# Reshaping a minibinder's interface with a PEP-CTERM motif protein

The surface this minibinder covers is a patch of strands and loops on a PEP-CTERM motif protein from Betaproteobacteria. It offers a tryptophan, two phenylalanines and an isoleucine, interspersed with asparagines and serines that can form hydrogen bonds. The 65-residue binder lays two helices across it. All structures and effects described here are predictions, with no binding measurements behind them.

Target sequence: MKDSLRNIAAAVALTVTAAGAAHAASVTVQFPTSAATVVGSVGLIGPTQIGYFWSVARGDLVSQAYPGTGLFGASSLSMDLNVSFNNLSSGDSVNWDVLVNNVDVGDWSWSSADGTGLTNIALSFAPIAGEFSSLALVVKNEVPGGNGSIALGLDTRTTVFNDVPEPATLLLLGLTMAGLAATRRR

Starting binder sequence: RSREELKKEIKELYEVLEEADREYREFAKNNPDKAEVKEFAKKLNKANLEPFARLAAAQQELAAQ

Structure prediction before any mutation:
């Protein structure tokens, strides 16, 4: 009896220790590259800039494929970017959908009043099935009058993460299973 | 380069690109032929690639100081 419980507790402790060493995996990619697909009144300026010149329209798309990332179950991302030019008309804003593997995982917006500067897009989302293989930005909103230009650029890098169960969650599950096993042996 | 020199370059390049944006709006307003407007935009893009790249680089340099 006590040897069986000691063995179960040792197995739970080993499982929690091994799970506690597990970390979220991630991959960092360049978005965009010169190989990105563009649709609409958007283009690539140099290897790493996205220019919505000389108008911004719903459906303007920049999409980049990434073969062989090795990251499965993507559930968050962080994209650093520079808004390098902002000549949107007063009162206008642009709202983008952010796509991972063609799944809409969130949005981001920037207005004429926001000006220029370094910024970050950070999104958390339900895990995306399969291997992380693409990123896209798609203009979601109709910009009134179609006037003005905006550019995002230089040193745009994106890190995509998957989830790993928290060590406390695995510990709680292990203690629950150990407790359940103990009651069954009554 | 000094922060003041970078700010001056940024302002000048920004003004160049604002002028190009204004030229586009005037051409598009005065020309109903969408294919001609698209070709004009391509010419503006080509003419403004270098100013745009210089603006972004100067902004990044200023931010790093």
């Amino acid at each position: 009896m006590k040897d069986s419980l000691r063995n179960i507790a040792a197995a739970v402790a080993l499982t929690v220790t091994a799970a506690g060493a597990a970390h979220a995996a991630s991959v960092t990619v360049q978005f965009p590259t010169s190989a990105a697909t563009v649709v609409g009144s958007v283009g690539l300026i140099g290897p790493t800039q996205i220019g919505y010149f000389w108008s911004v329209a719903r459906g303007d798309l920049v999409s980049q494929a990434y073969p062989g990332t090795g990251l499965f179950g993507a559930s968050s991302l962080s994209m650093d970017l520079n808004v390098s030019f902002n000549n949107l008309s007063s009162g206008d804003s642009v709202n983008w959908d952010v796509l991972v593997n063609n799944v809409d995982v969130g949005d981001w917006s920037w207005s004429s009043a926001d000006g220029t500067g370094l910024t970050n897009i950070a999104l958390s989302f339900a895990p995306i099935a399969g291997e992380f293989s693409s990123l896209a930005l798609v203009v979601k909103n109709e910009v009134p009058g179609g006037n003005g230009s905006i550019a995002l650029g230089l040193d745009t890098r994106t890190t995509v993460f998957n989830d790993v169960p928290e060590p406390a969650t695995l510990l709680l599950l292990g203690l629950t299973m150990a407790g359940l096993a103990a009651t069954r042996r009554r | 380069r000094s922060r003041e020199e970078l700010k001056k370059e940024i302002k000048e390049l920004y003004e160049v690109l604002e002028e190009a944006d204004r030229e586009y709006r005037e051409f598009a307003k005065n020309n109903p032929d969408k294919a001609e407007v698209k070709e004009f935009a391509k010419k503006l893009n080509k003419a403004n690639l270098e100013p745009f790249a210089r603006l972004a680089a100067a902004q990044q340099e200023l931010a790093a100081q």

Each variant makes one replacement in the template, meaning the best design so far, and is compared with it. The starting binder is the first template.

## Q59K

Binder Q59, on helix 2, hydrogen-bonds to target N82 and to the backbone of target S84, against which it also packs. Lysine here is predicted to be very harmful, and the variant has no reliable binding pose. Glutamine's amide can both donate and accept hydrogen bonds, whereas lysine only donates and adds a charge, so it probably cannot satisfy the same partners.

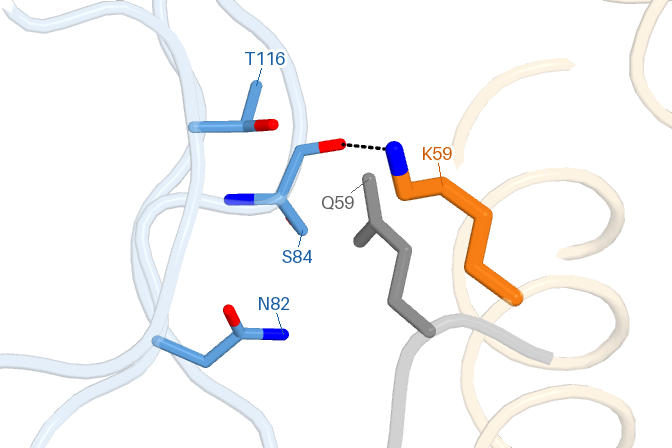
Q59K near target N82, S84 and T116, with the old side chain in gray, the new one in orange and target residues in blue. The close-ups each come from a single predicted structure, whose polar contacts are dashed; the description keeps to bonds found in a majority of the models.

## D21E

On helix 1, binder D21 rests against target W54 and N87 and hydrogen-bonds to N87 and to both the side chain and backbone of S149. Lengthening it to glutamate is predicted to be strongly harmful. E21 keeps most of these contacts and reaches target G148, but loses the bond to the S149 side chain. The site seems to need an acid of just the right length.

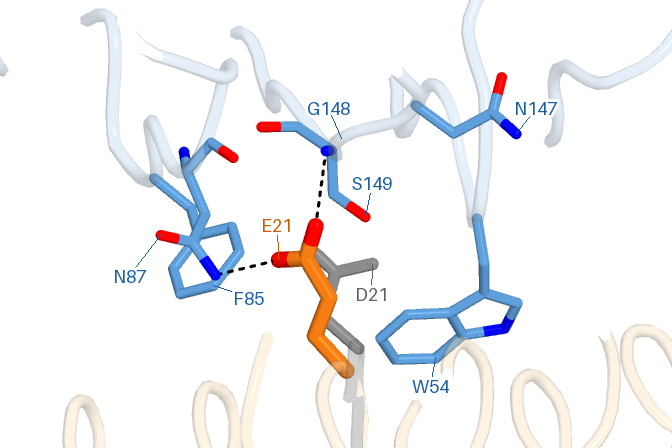
D21E among target W54, F85, N87, N147, G148 and S149.

## E18H

Binder E18, on helix 1, packs against target F85. The change to histidine is predicted to be very harmful. H18 touches target N87 instead of F85, and binder N48 loses contact with target W54. The rigid, polar ring may be unable to follow the phenylalanine surface as glutamate's flexible stem does.

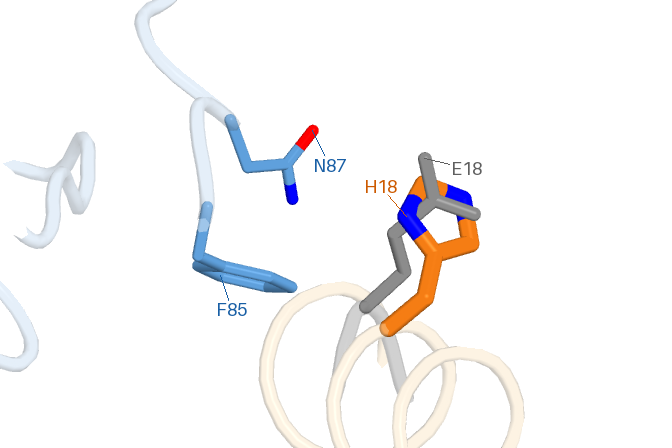
E18H beside target F85 and N87.

## E18L

This variant puts leucine in place of the same glutamate lying against target F85. It is predicted to be helpful and becomes the template. L18 touches both F85 and N87, and binder N45 gains contact with target F53. Leucine probably gives the aromatic ring a better nonpolar partner, with no charge to shield from water.

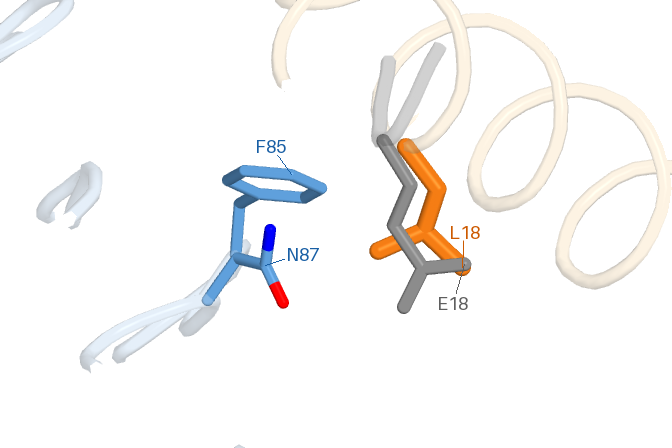
E18L beside target F85 and N87.

## A41V

Binder A41, on helix 2, only grazes target W54. Valine is predicted to be harmful. It does pack against W54, but the contact between binder N45 and target F53 disappears. Valine branches close to the backbone, which suits helices poorly and may shift the neighboring turn.

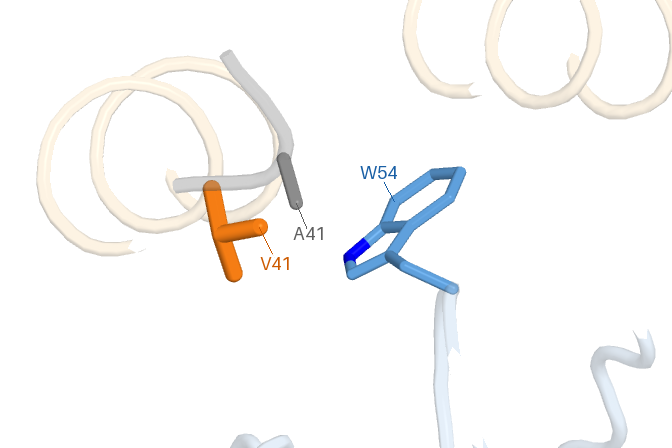
A41V next to target W54.

## L49Q

Binder L49, on helix 2, lies against target I45. Replacing it with glutamine is predicted to be harmful, although the new side chain still touches I45. The likely cost is chemical: an isoleucine side chain offers a polar amide no hydrogen bonds to make up for displaced water.

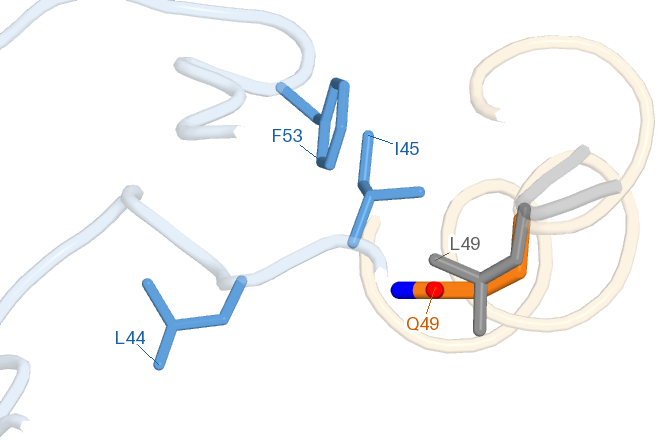
L49Q near target L44, I45 and F53.

## Y24F

Binder Y24, on helix 1, packs against target W54. Phenylalanine, which removes only the hydroxyl, is predicted to be harmful. F24 stays on W54 and also touches target S55, while binder N48 loses its W54 contact. The hydroxyl may help position the ring or face the water, though it has no evident hydrogen bond to the target.

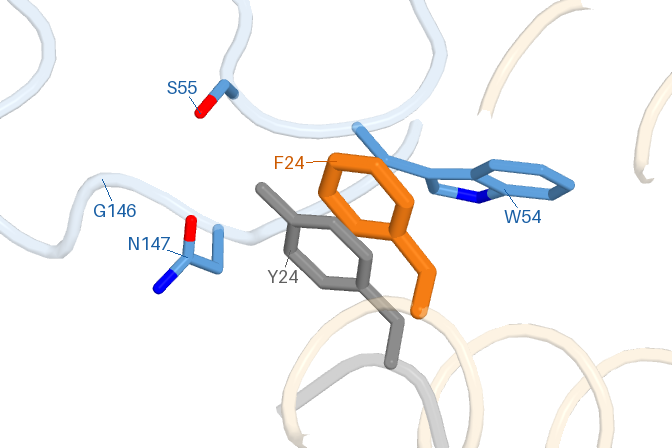
Y24F near target W54, S55, G146 and N147.

## A56N

Binder A56, on helix 2, touches target L154. Asparagine here is predicted to be helpful, so the template now carries E18L+A56N. N56 trades the L154 contact for a hydrogen bond to target N82, and binder A63 comes to rest on target L118. A short amide appears well matched to this polar part of the site, where a methyl group cannot hydrogen-bond.

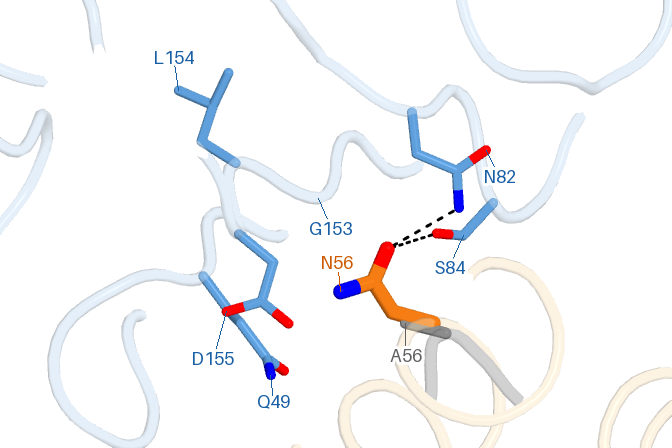
A56N among target Q49, N82, S84, G153, L154 and D155.

## Y14L

Binder Y14, on helix 1, spans target F85 and T116 and hydrogen-bonds to the backbone of target N86. Shortening it to leucine is predicted to be harmful. L14 retains only the F85 contact, suggesting that tyrosine's reach and hydroxyl contribute something a smaller nonpolar group cannot.

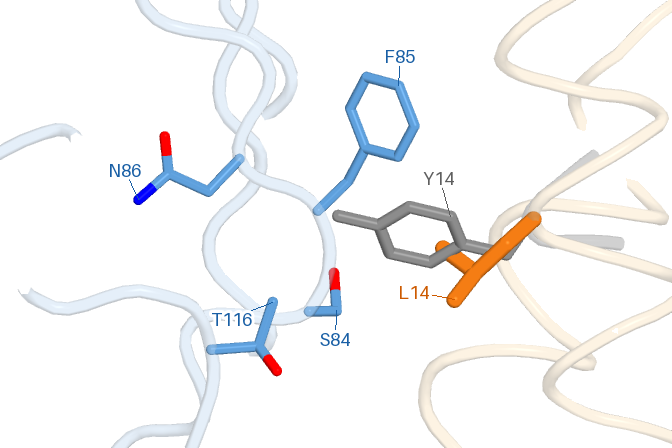
Y14L near target S84, F85, N86 and T116.

## A47E

Binder A47, on helix 2, has no persistent contact with the target. Glutamate is predicted to be harmless, with no gain, and the template stays as it is. E47 also stays clear of the target, so its charge is probably accommodated by water.

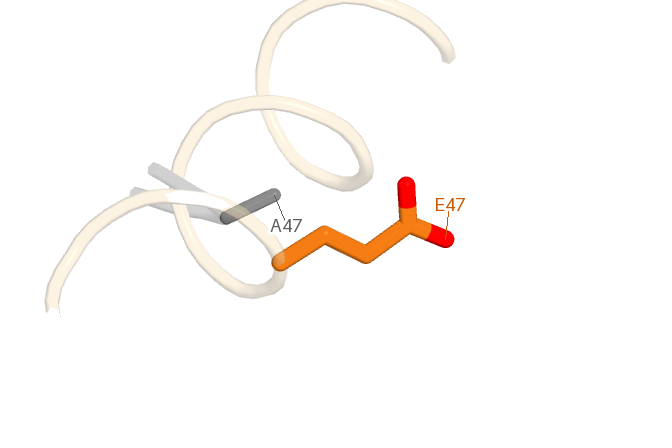
A47E, with no target residue close enough to be drawn.

## F52L

Binder F52, on helix 2, has a broad footprint in this template, covering target I45, Q49, F53, S84, A151 and G153. Leucine is predicted to be harmless, performing about as well, and is not carried forward. L52 keeps only I45 and F53. Covering these two nonpolar residues may be the main job of this position.

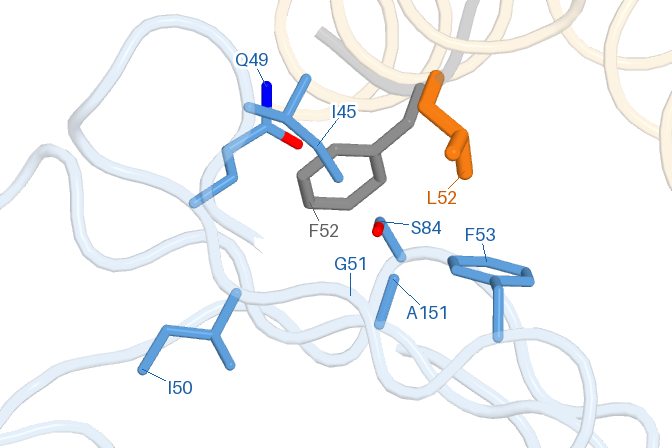
F52L among target I45, Q49, I50, G51, F53, S84 and A151.

## A28G

Binder A28, on helix 1, makes no lasting target contact. Removing its methyl group is predicted to be harmless but brings no advantage, so alanine stays. G28 makes no lasting contact either. Glycine tends to loosen helices, but no such penalty is apparent here.

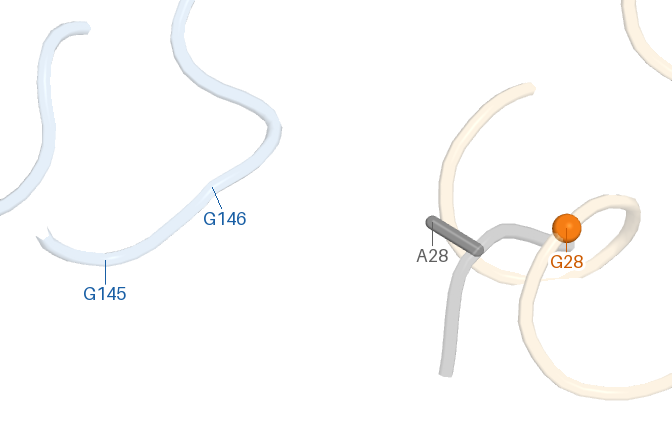
A28G near target G145 and G146.

## N56V

Binder N56 hydrogen-bonds to target N82. Exchanging it for valine is predicted to be severely harmful. V56 packs against target Q49, but the N82 bond is gone, as is the contact of binder A63 with target L118. Both features that arrived with asparagine leave with it, supporting the idea that its amide helps seat this end of the helix.

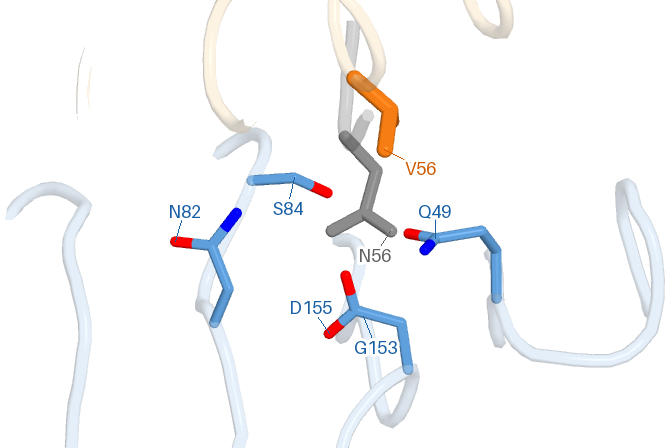
N56V among target Q49, N82, S84, G153 and D155.

## Y24T

In the current template, binder Y24 touches target W54 and S55. Threonine is predicted to be harmful. T24 keeps only W54, although binder F52 picks up a contact with target Y52. Together with Y24F, this suggests that neither a bare ring nor a small hydroxyl-bearing side chain can stand in for the whole tyrosine.

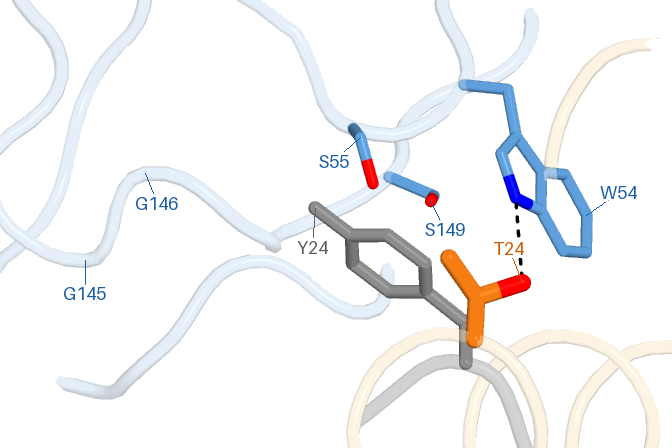
Y24T near target W54, S55, G145, G146 and S149.

## A41R

Binder A41 now brushes target S41 and W54. Arginine is predicted to be harmless, with no net improvement, and is not kept. R41 packs against both residues, and binder F52 gains contact with target L44. The trouble with valine was therefore probably shape more than size, since arginine is larger but flexible and comfortable in a helix.

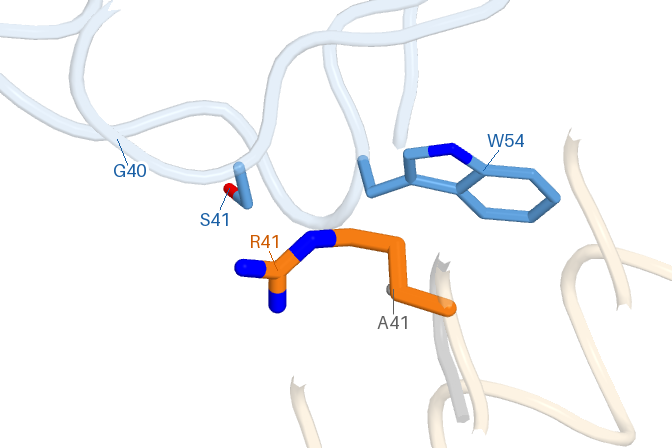
A41R near target G40, S41 and W54, with the old binder superimposed on the new pose.

## N45Q

Binder N45, on helix 2, packs against target F53 in this template. Glutamine, one carbon longer, is predicted to be helpful and joins E18L+A56N in the template. Q45 keeps the F53 contact, and the backbone of binder A41 gains a hydrogen bond to target W54. The extra reach and glutamine's greater preference for helices may let this stretch settle more favorably.

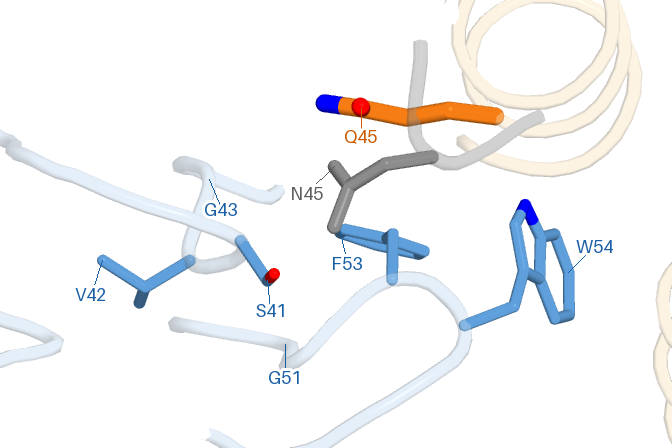
N45Q among target S41, V42, G43, G51, F53 and W54.

## F52K

Binder F52 now sits against target I45, F53, W54, F85 and A151. Lysine is predicted to be very harmful, and no dependable pose emerges. Given that leucine is tolerated, the likely problem is placing a charge in this nonpolar cluster, more than losing the ring.

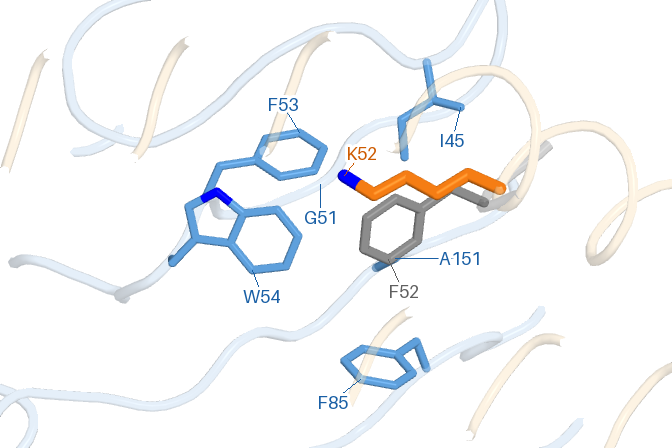
F52K near target I45, G51, F53, W54, F85 and A151, with the variant superimposed on the earlier design's pose.

## D21K

Binder D21 packs against target W54 and N87 and hydrogen-bonds to N87 and S149. Reversing its charge with lysine is predicted to be strongly harmful, leaving the binder's placement uncertain. Lysine is much longer and cannot accept hydrogen bonds, so this result fits the need for a short acceptor suggested by D21E.

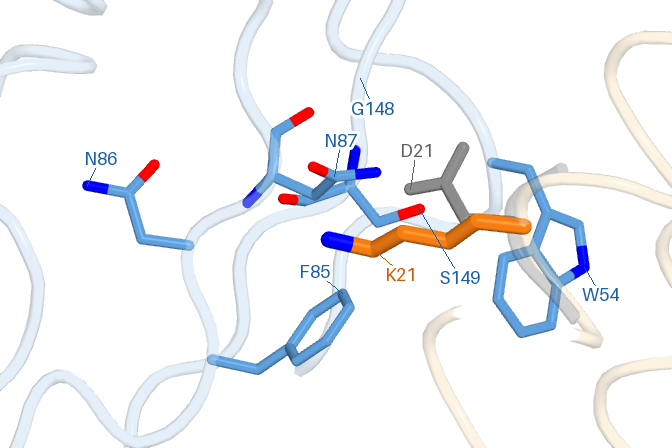
D21K near target W54, F85, N86, N87, G148 and S149, with the variant superimposed on the earlier design's pose.

## The resulting design and what the target favors

The best design carries E18L+N45Q+A56N. It is predicted to be a large improvement on the start, with a confidently modelled interface.

Final binder sequence: RSREELKKEIKELYEVLLEADREYREFAKNNPDKAEVKEFAKKLQKANLEPFARLNAAQQELAAQ

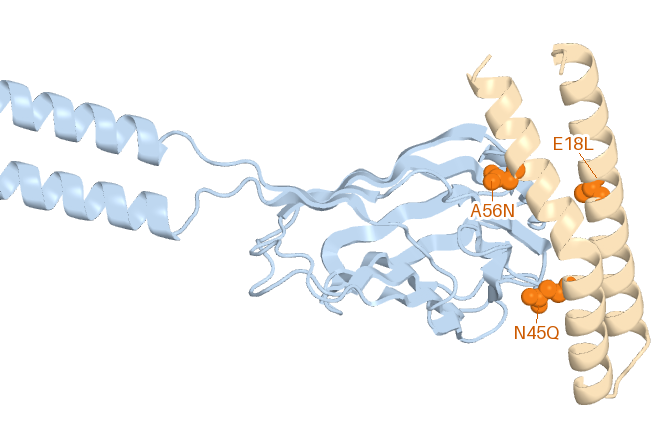
The whole final complex, with the target in pale blue, the binder in pale orange and the side chains that differ from the start as orange spheres.

The predictions favor a nonpolar core held in place by well-fitted polar groups. Target I45, F53 and F85 are best met by leucine at binder positions 18 and 49 and by phenylalanine or leucine at 52, with glutamine at 45 resting on F53. Tyrosine is preferred at binder 14, where it reaches the target N86 backbone, and at 24, against target W54.

The favored polar anchors are binder D21, bonded to target N87 and S149, and the amides of binder N56 and Q59, both bonded to target N82. In the final model, N56 also bonds to target D155, and Q59 to the target S84 backbone.

The predictions argue against lysine at binder 21, 52 or 59, a longer acid at 21, histidine at 18, glutamine at 49 and valine at 41 or 56. Binder positions 28 and 47, away from the contacts, tolerate the replacements tried. Extra contacts alone are a poor guide: the computed gains come from side chains whose length and polarity match the target surface they face.